Interviewer: What surface does this nanobody cover on its target, the predicted bacterial RNA-binding protein YcfA of the HicA-like family?

Target: MRLPHEDTCPYRWDTMPDMKVKEFISLLERDGWIQVRQKGSHRQFRHPTKPGTVTVAGKPSADIPPGTLASALKQAGLTLGE

Starting nanobody: EVQLVESGGGVVQPGRSLRLSCAASGFTDTFYYYHWVRQAPGKGLEWIGNIQLPDSTDYNPSLKSLVTISRDDSTNTLYLQMNSLRAEDTAIYYCARLSLDTSTSKLYLYWGKGTLVTVSS

Designer: It covers helices bearing hydrophobic and charged side chains, the loop between them, and a loop near the C-terminus. Every structure and outcome here comes from prediction, with no binding measured. Numbering is sequential along each chain, with no antibody scheme.

Interviewer: Would ordering T102L, in CDR3, give me a better binder?

Designer: No, it is predicted to be much worse. Thr102 rests against the target's Arg30, while the leucine mutant cannot be placed reliably. A larger, greasier side chain may suit that charged neighbour poorly.

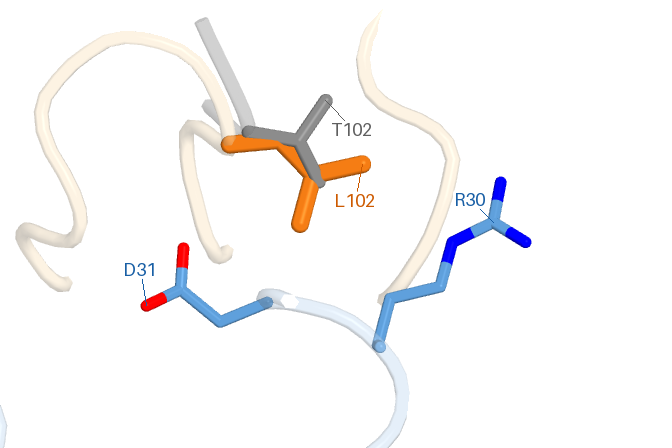
T102L overlaid on the earlier pose near target Arg30 and Asp31, with the old side chain gray, the new one orange and target residues blue. Only one of the repeated predictions is pictured each time, with dashes for its possible hydrogen bonds; some don't hold up in repeat predictions, and the text doesn't count them.

Interviewer: Say we engineer L107G into CDR3. Gain, loss or no real change?

Designer: A large predicted loss. Leu107 touches target Leu27 and makes backbone hydrogen bonds with target Thr79 and Gly81. Glycine gives no dependable complex, perhaps because it removes the hydrophobic contact and loosens that backbone.

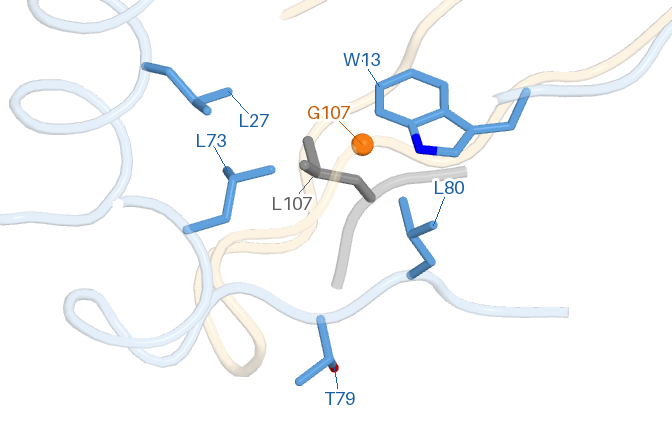
L107G overlaid on the earlier pose near target Leu27, Thr79 and Leu80.

Interviewer: After F31Y, in CDR1, how well does it bind?

Designer: Far less well, by prediction. Phe31 lies against target Ser26, Leu27 and Arg30. The mutant's placement is uncertain, so I can only infer that the added hydroxyl is hard to accommodate. The start remains the running best.

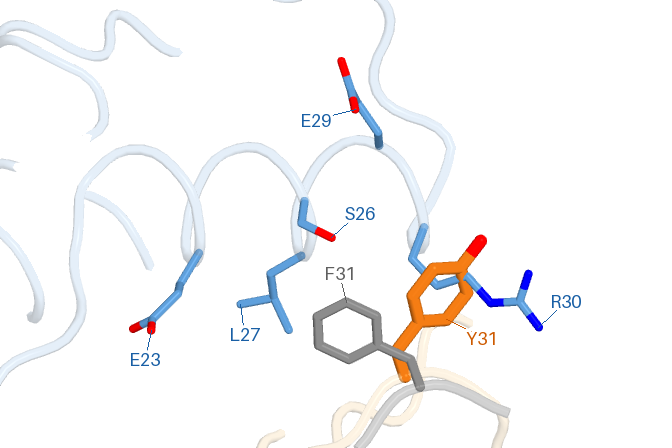
F31Y overlaid on the earlier pose near target Ser26, Leu27 and Arg30.

Interviewer: True or false: Q52F in CDR2 with K106T in CDR3 outperforms the running best.

Designer: True, by a wide predicted margin, and both carry forward. Gln52 only grazes target Ser26, whereas Phe52 lays its ring against Glu23 and Ser26. Binder Tyr33 also gains a hydrogen bond to that glutamate. Lys106 leans on target Gly81, while Thr106 just skims that loop. The ring looks helpful, but this mutant cannot separate the substitutions.

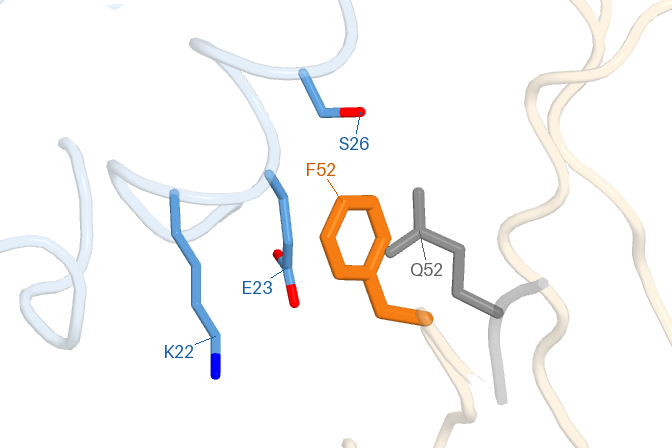
Q52F beside target Lys22, Glu23 and Ser26.

Interviewer: Before I order F52R, does it hurt binding?

Designer: Yes, predicted binding suffers. Arginine trades the ring's packing for a light touch on target Ser26, the binder shifts, and its Tyr33 loses the hydrogen bond to target Glu23. A positive charge apparently cannot replace the ring, even near a glutamate.

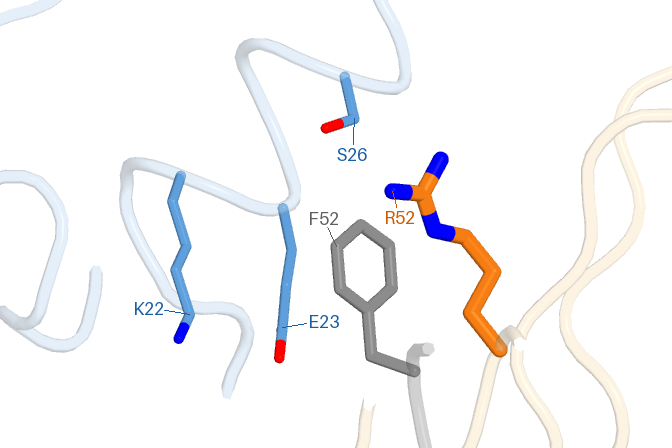
F52R beside target Lys22, Glu23 and Ser26.

Interviewer: Predict the effect of T106R with L107Q on complex formation.

Designer: It is predicted to be strongly disfavoured. Thr106 makes little contact, but Leu107 sits against target Leu27 and Leu80. No trustworthy arrangement emerges for the mutant. Polar glutamine may suit those leucines badly, though arginine could share the blame.

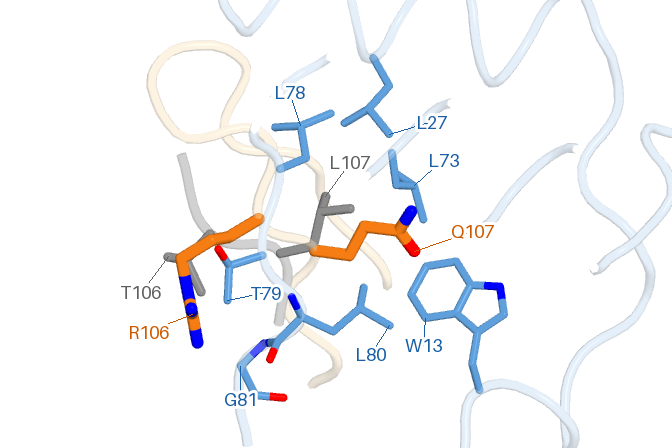
T106R and L107Q overlaid on the earlier pose near target Leu27, Thr79, Leu80 and Gly81.

Interviewer: Would D58L, in CDR2, give me a better binder?

Designer: No, a worse one is expected. In the running best, Asp58 forms a salt bridge with target Lys20. Leucine cannot pair with that charge and merely brushes target Pro17.

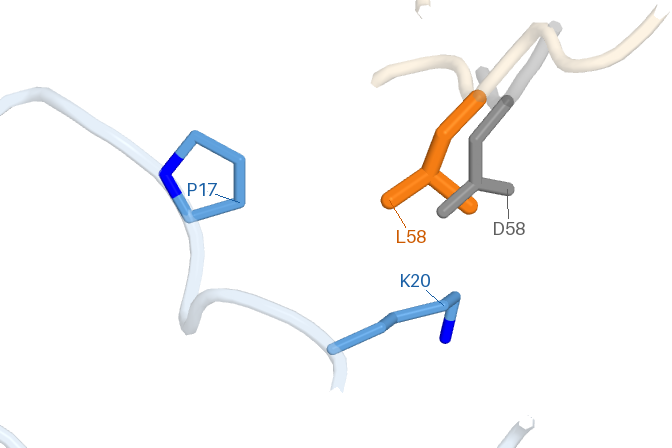
D58L beside target Pro17 and Lys20.

Interviewer: Say we introduce F52E. Gain, loss or no real change?

Designer: A predicted loss. Glutamate hydrogen-bonds to target Ser26 but gives up the ring's packing, and target Glu23 may repel it. The binder also loses its Tyr33 hydrogen bond and Asp58 salt bridge.

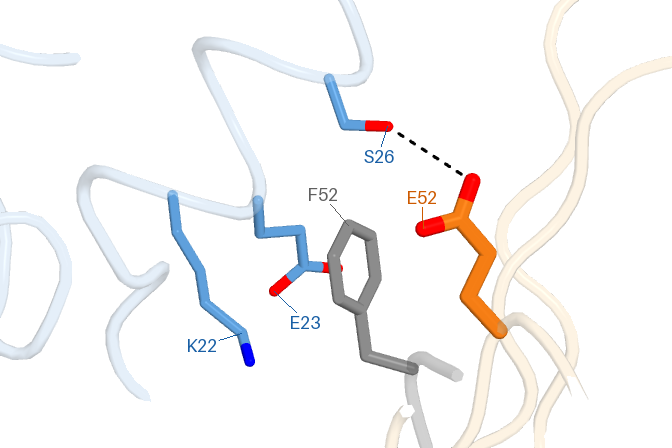
F52E beside target Lys22, Glu23 and Ser26.

Interviewer: After P54D, in CDR2, how well does it bind?

Designer: Better, the prediction says, making this the running best. Proline has no consistent contact, whereas aspartate forms a salt bridge with target Lys22, which plausibly explains the gain. Binder Leu109 also picks up target Arg12.

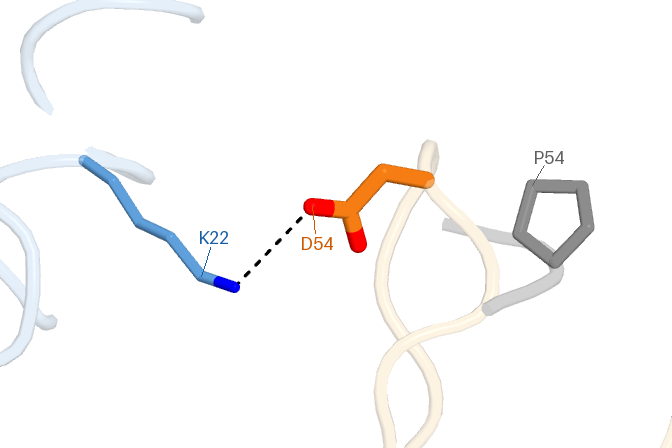
P54D near target Lys22, with the old binder overlaid on the new pose.

Interviewer: True or false: H35I, in CDR1, outperforms the running best.

Designer: False, it is predicted to underperform badly. His35 touches target Met16 and Pro17. Isoleucine keeps only the proline contact and the binder shifts, suggesting that a flat ring fits here better than a branched chain.

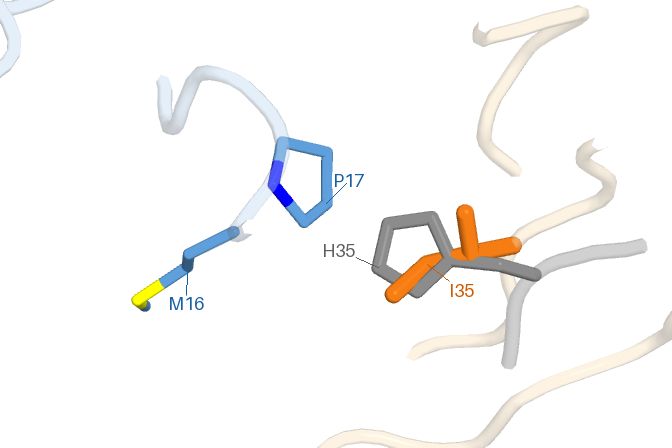
H35I beside target Met16 and Pro17.

Interviewer: Before I order F31L with D54G, does the pair hurt binding?

Designer: Yes, modelled binding suffers. Leu31 keeps phenylalanine's target partners, Ser26, Leu27 and Arg30, while Gly54 loses the salt bridge to target Lys22. That lost bridge is a plausible cause, though neither substitution is tested alone.

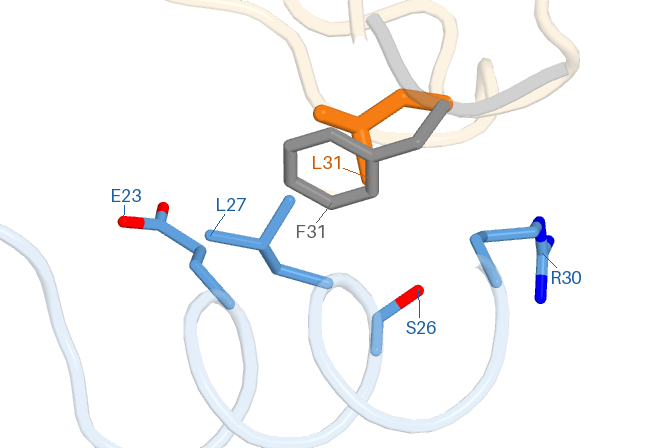
F31L beside target Ser26, Leu27 and Arg30.

Interviewer: Predict how F31H with N50D, in CDR2, affects complex formation.

Designer: It is computed to be strongly disfavoured. The more polar His31 holds none of phenylalanine's helix contacts steadily. Asn50 lightly touches target Pro17 and Glu23, but Asp50 reaches only the proline, possibly repelled by the glutamate. Either substitution could be responsible.

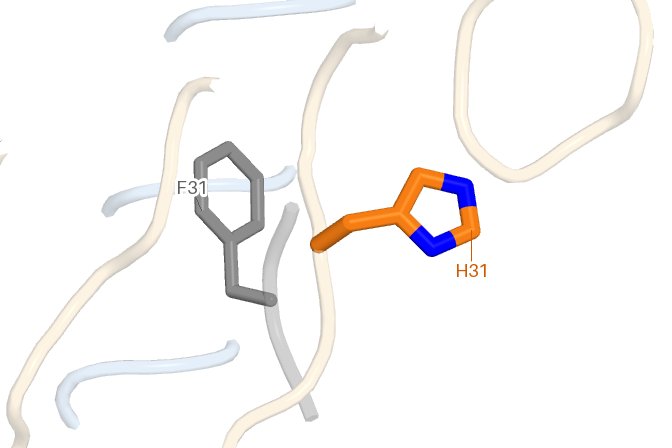
F31H, with the old binder overlaid on the new pose.

Interviewer: Would T106W with L109M, both in CDR3, give me a better binder?

Designer: No, the prediction is a worse one. Thr106 now hydrogen-bonds to target Thr79, and tryptophan exchanges that for packing against Thr79 and Gly81. Leu109 spans target Arg12, Trp13 and Met16, while methionine retains only Met16. Both changes may cost something.

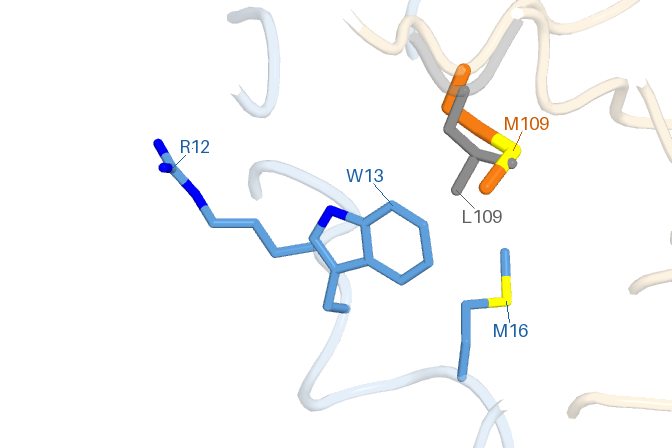
L109M beside target Arg12, Trp13 and Met16.

Interviewer: Say we engineer in T106K. Gain, loss or no real change?

Designer: A predicted gain, so the starting lysine returns to the running best. It replaces the hydrogen bond to target Thr79 with a contact on Gly81, which doesn't obviously explain the improvement. The result does suggest that Q52F drove the earlier paired gain.

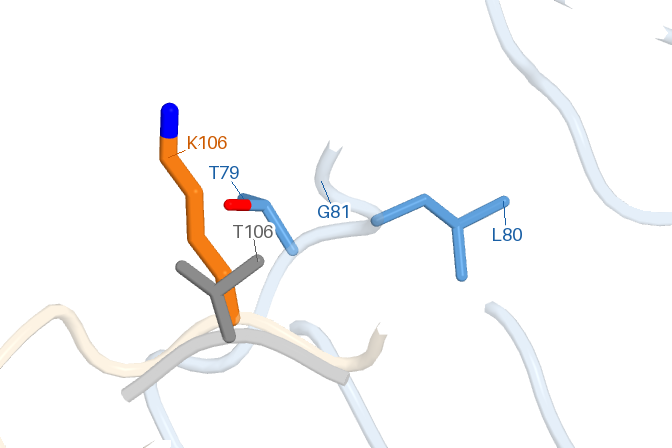
T106K beside target Thr79, Leu80 and Gly81.

Interviewer: After N50P, how well does it bind?

Designer: It is expected to bind far less well. Proline presses more closely than asparagine on target Pro17, but the binder moves. Its Tyr33 leaves target Glu23, and its Asp54 and Asp58 approach like charges, target Glu23 and Asp63. Proline may distort the backbone supporting CDR2.

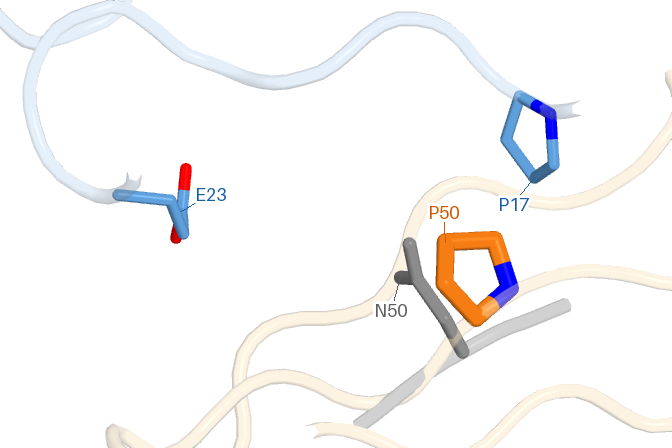
N50P beside target Pro17 and Glu23.

Interviewer: True or false: F52W outperforms the running best.

Designer: False, it is predicted to fall far short. Tryptophan contacts target Met19 and Glu23 instead of Glu23 and Ser26. The binder shifts, losing its Tyr33 hydrogen bond and the His35 contact with target Met16. The larger ring seems too bulky.

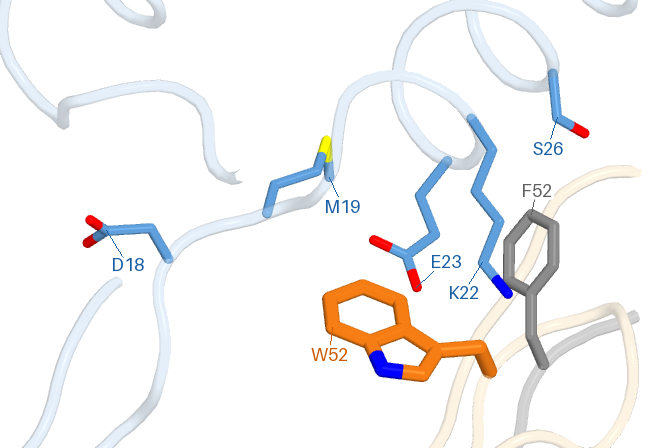
F52W beside target Met19, Glu23 and Ser26.

Interviewer: Before I order Y33N in CDR1 with L109I, does the pair hurt binding?

Designer: Yes, predicted binding suffers greatly. Asn33 preserves tyrosine's hydrogen bond and packing with target Glu23, while Ile109 keeps target Trp13 and Met16 but loses Arg12. The binder also shifts, taking its Phe52 off target Ser26. Altered shape at either position could be the cause.

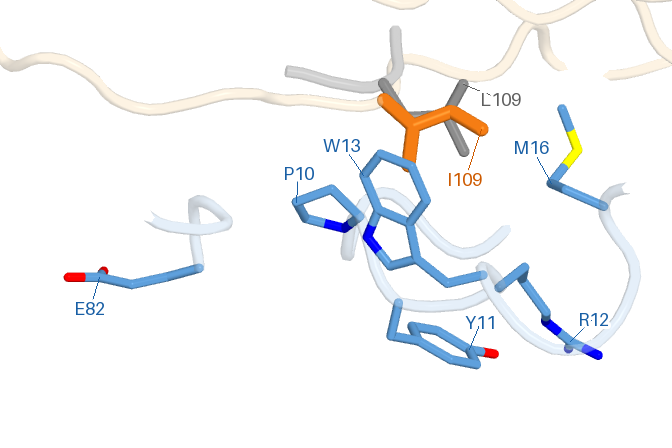
L109I beside target Arg12, Trp13 and Met16.

Interviewer: Which design ranks best overall?

Designer: The start with Q52F and P54D. It is predicted to bind far better than the start, with a confidently modelled interface.

Its sequence: EVQLVESGGGVVQPGRSLRLSCAASGFTDTFYYYHWVRQAPGKGLEWIGNIFLDDSTDYNPSLKSLVTISRDDSTNTLYLQMNSLRAEDTAIYYCARLSLDTSTSKLYLYWGKGTLVTVSS

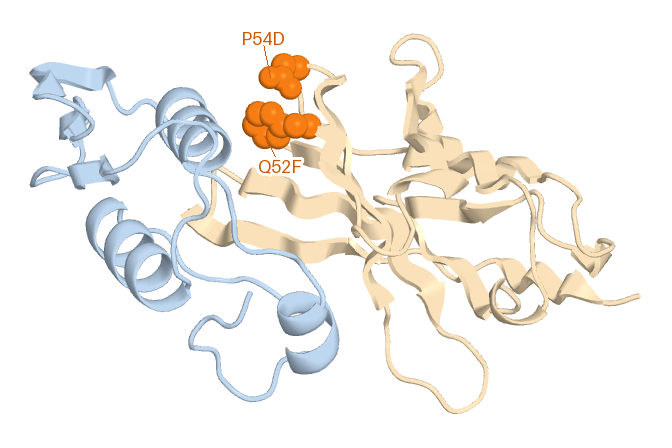
The final complex, with the target pale blue, the binder pale orange and the Q52F and P54D side chains as orange spheres.

Interviewer: So what does this target want from a binder?

Designer: Along the target helix from Glu23 to Arg30, the predictions favour phenylalanine at binder positions 31 and 52, with Tyr33 hydrogen-bonding to the glutamate. They favour acidic side chains at 54 and 58, facing target Lys22 and Lys20.

In CDR3, they favour Leu107 against target Leu27 and Leu80, its backbone paired with the C-terminal loop, and lysine over threonine at 106. Binder His35 and Leu109, with framework Trp47 and Trp111, cover the target patch of Arg12, Trp13, Met16 and Pro17.

They argue against charge or extra bulk at 52, tyrosine at 31, isoleucine at 35, proline at 50, leucine at 58 or 102, and glycine at 107. Added hydrophobicity seems to pay only where its shape fits and the neighbouring polar contacts survive.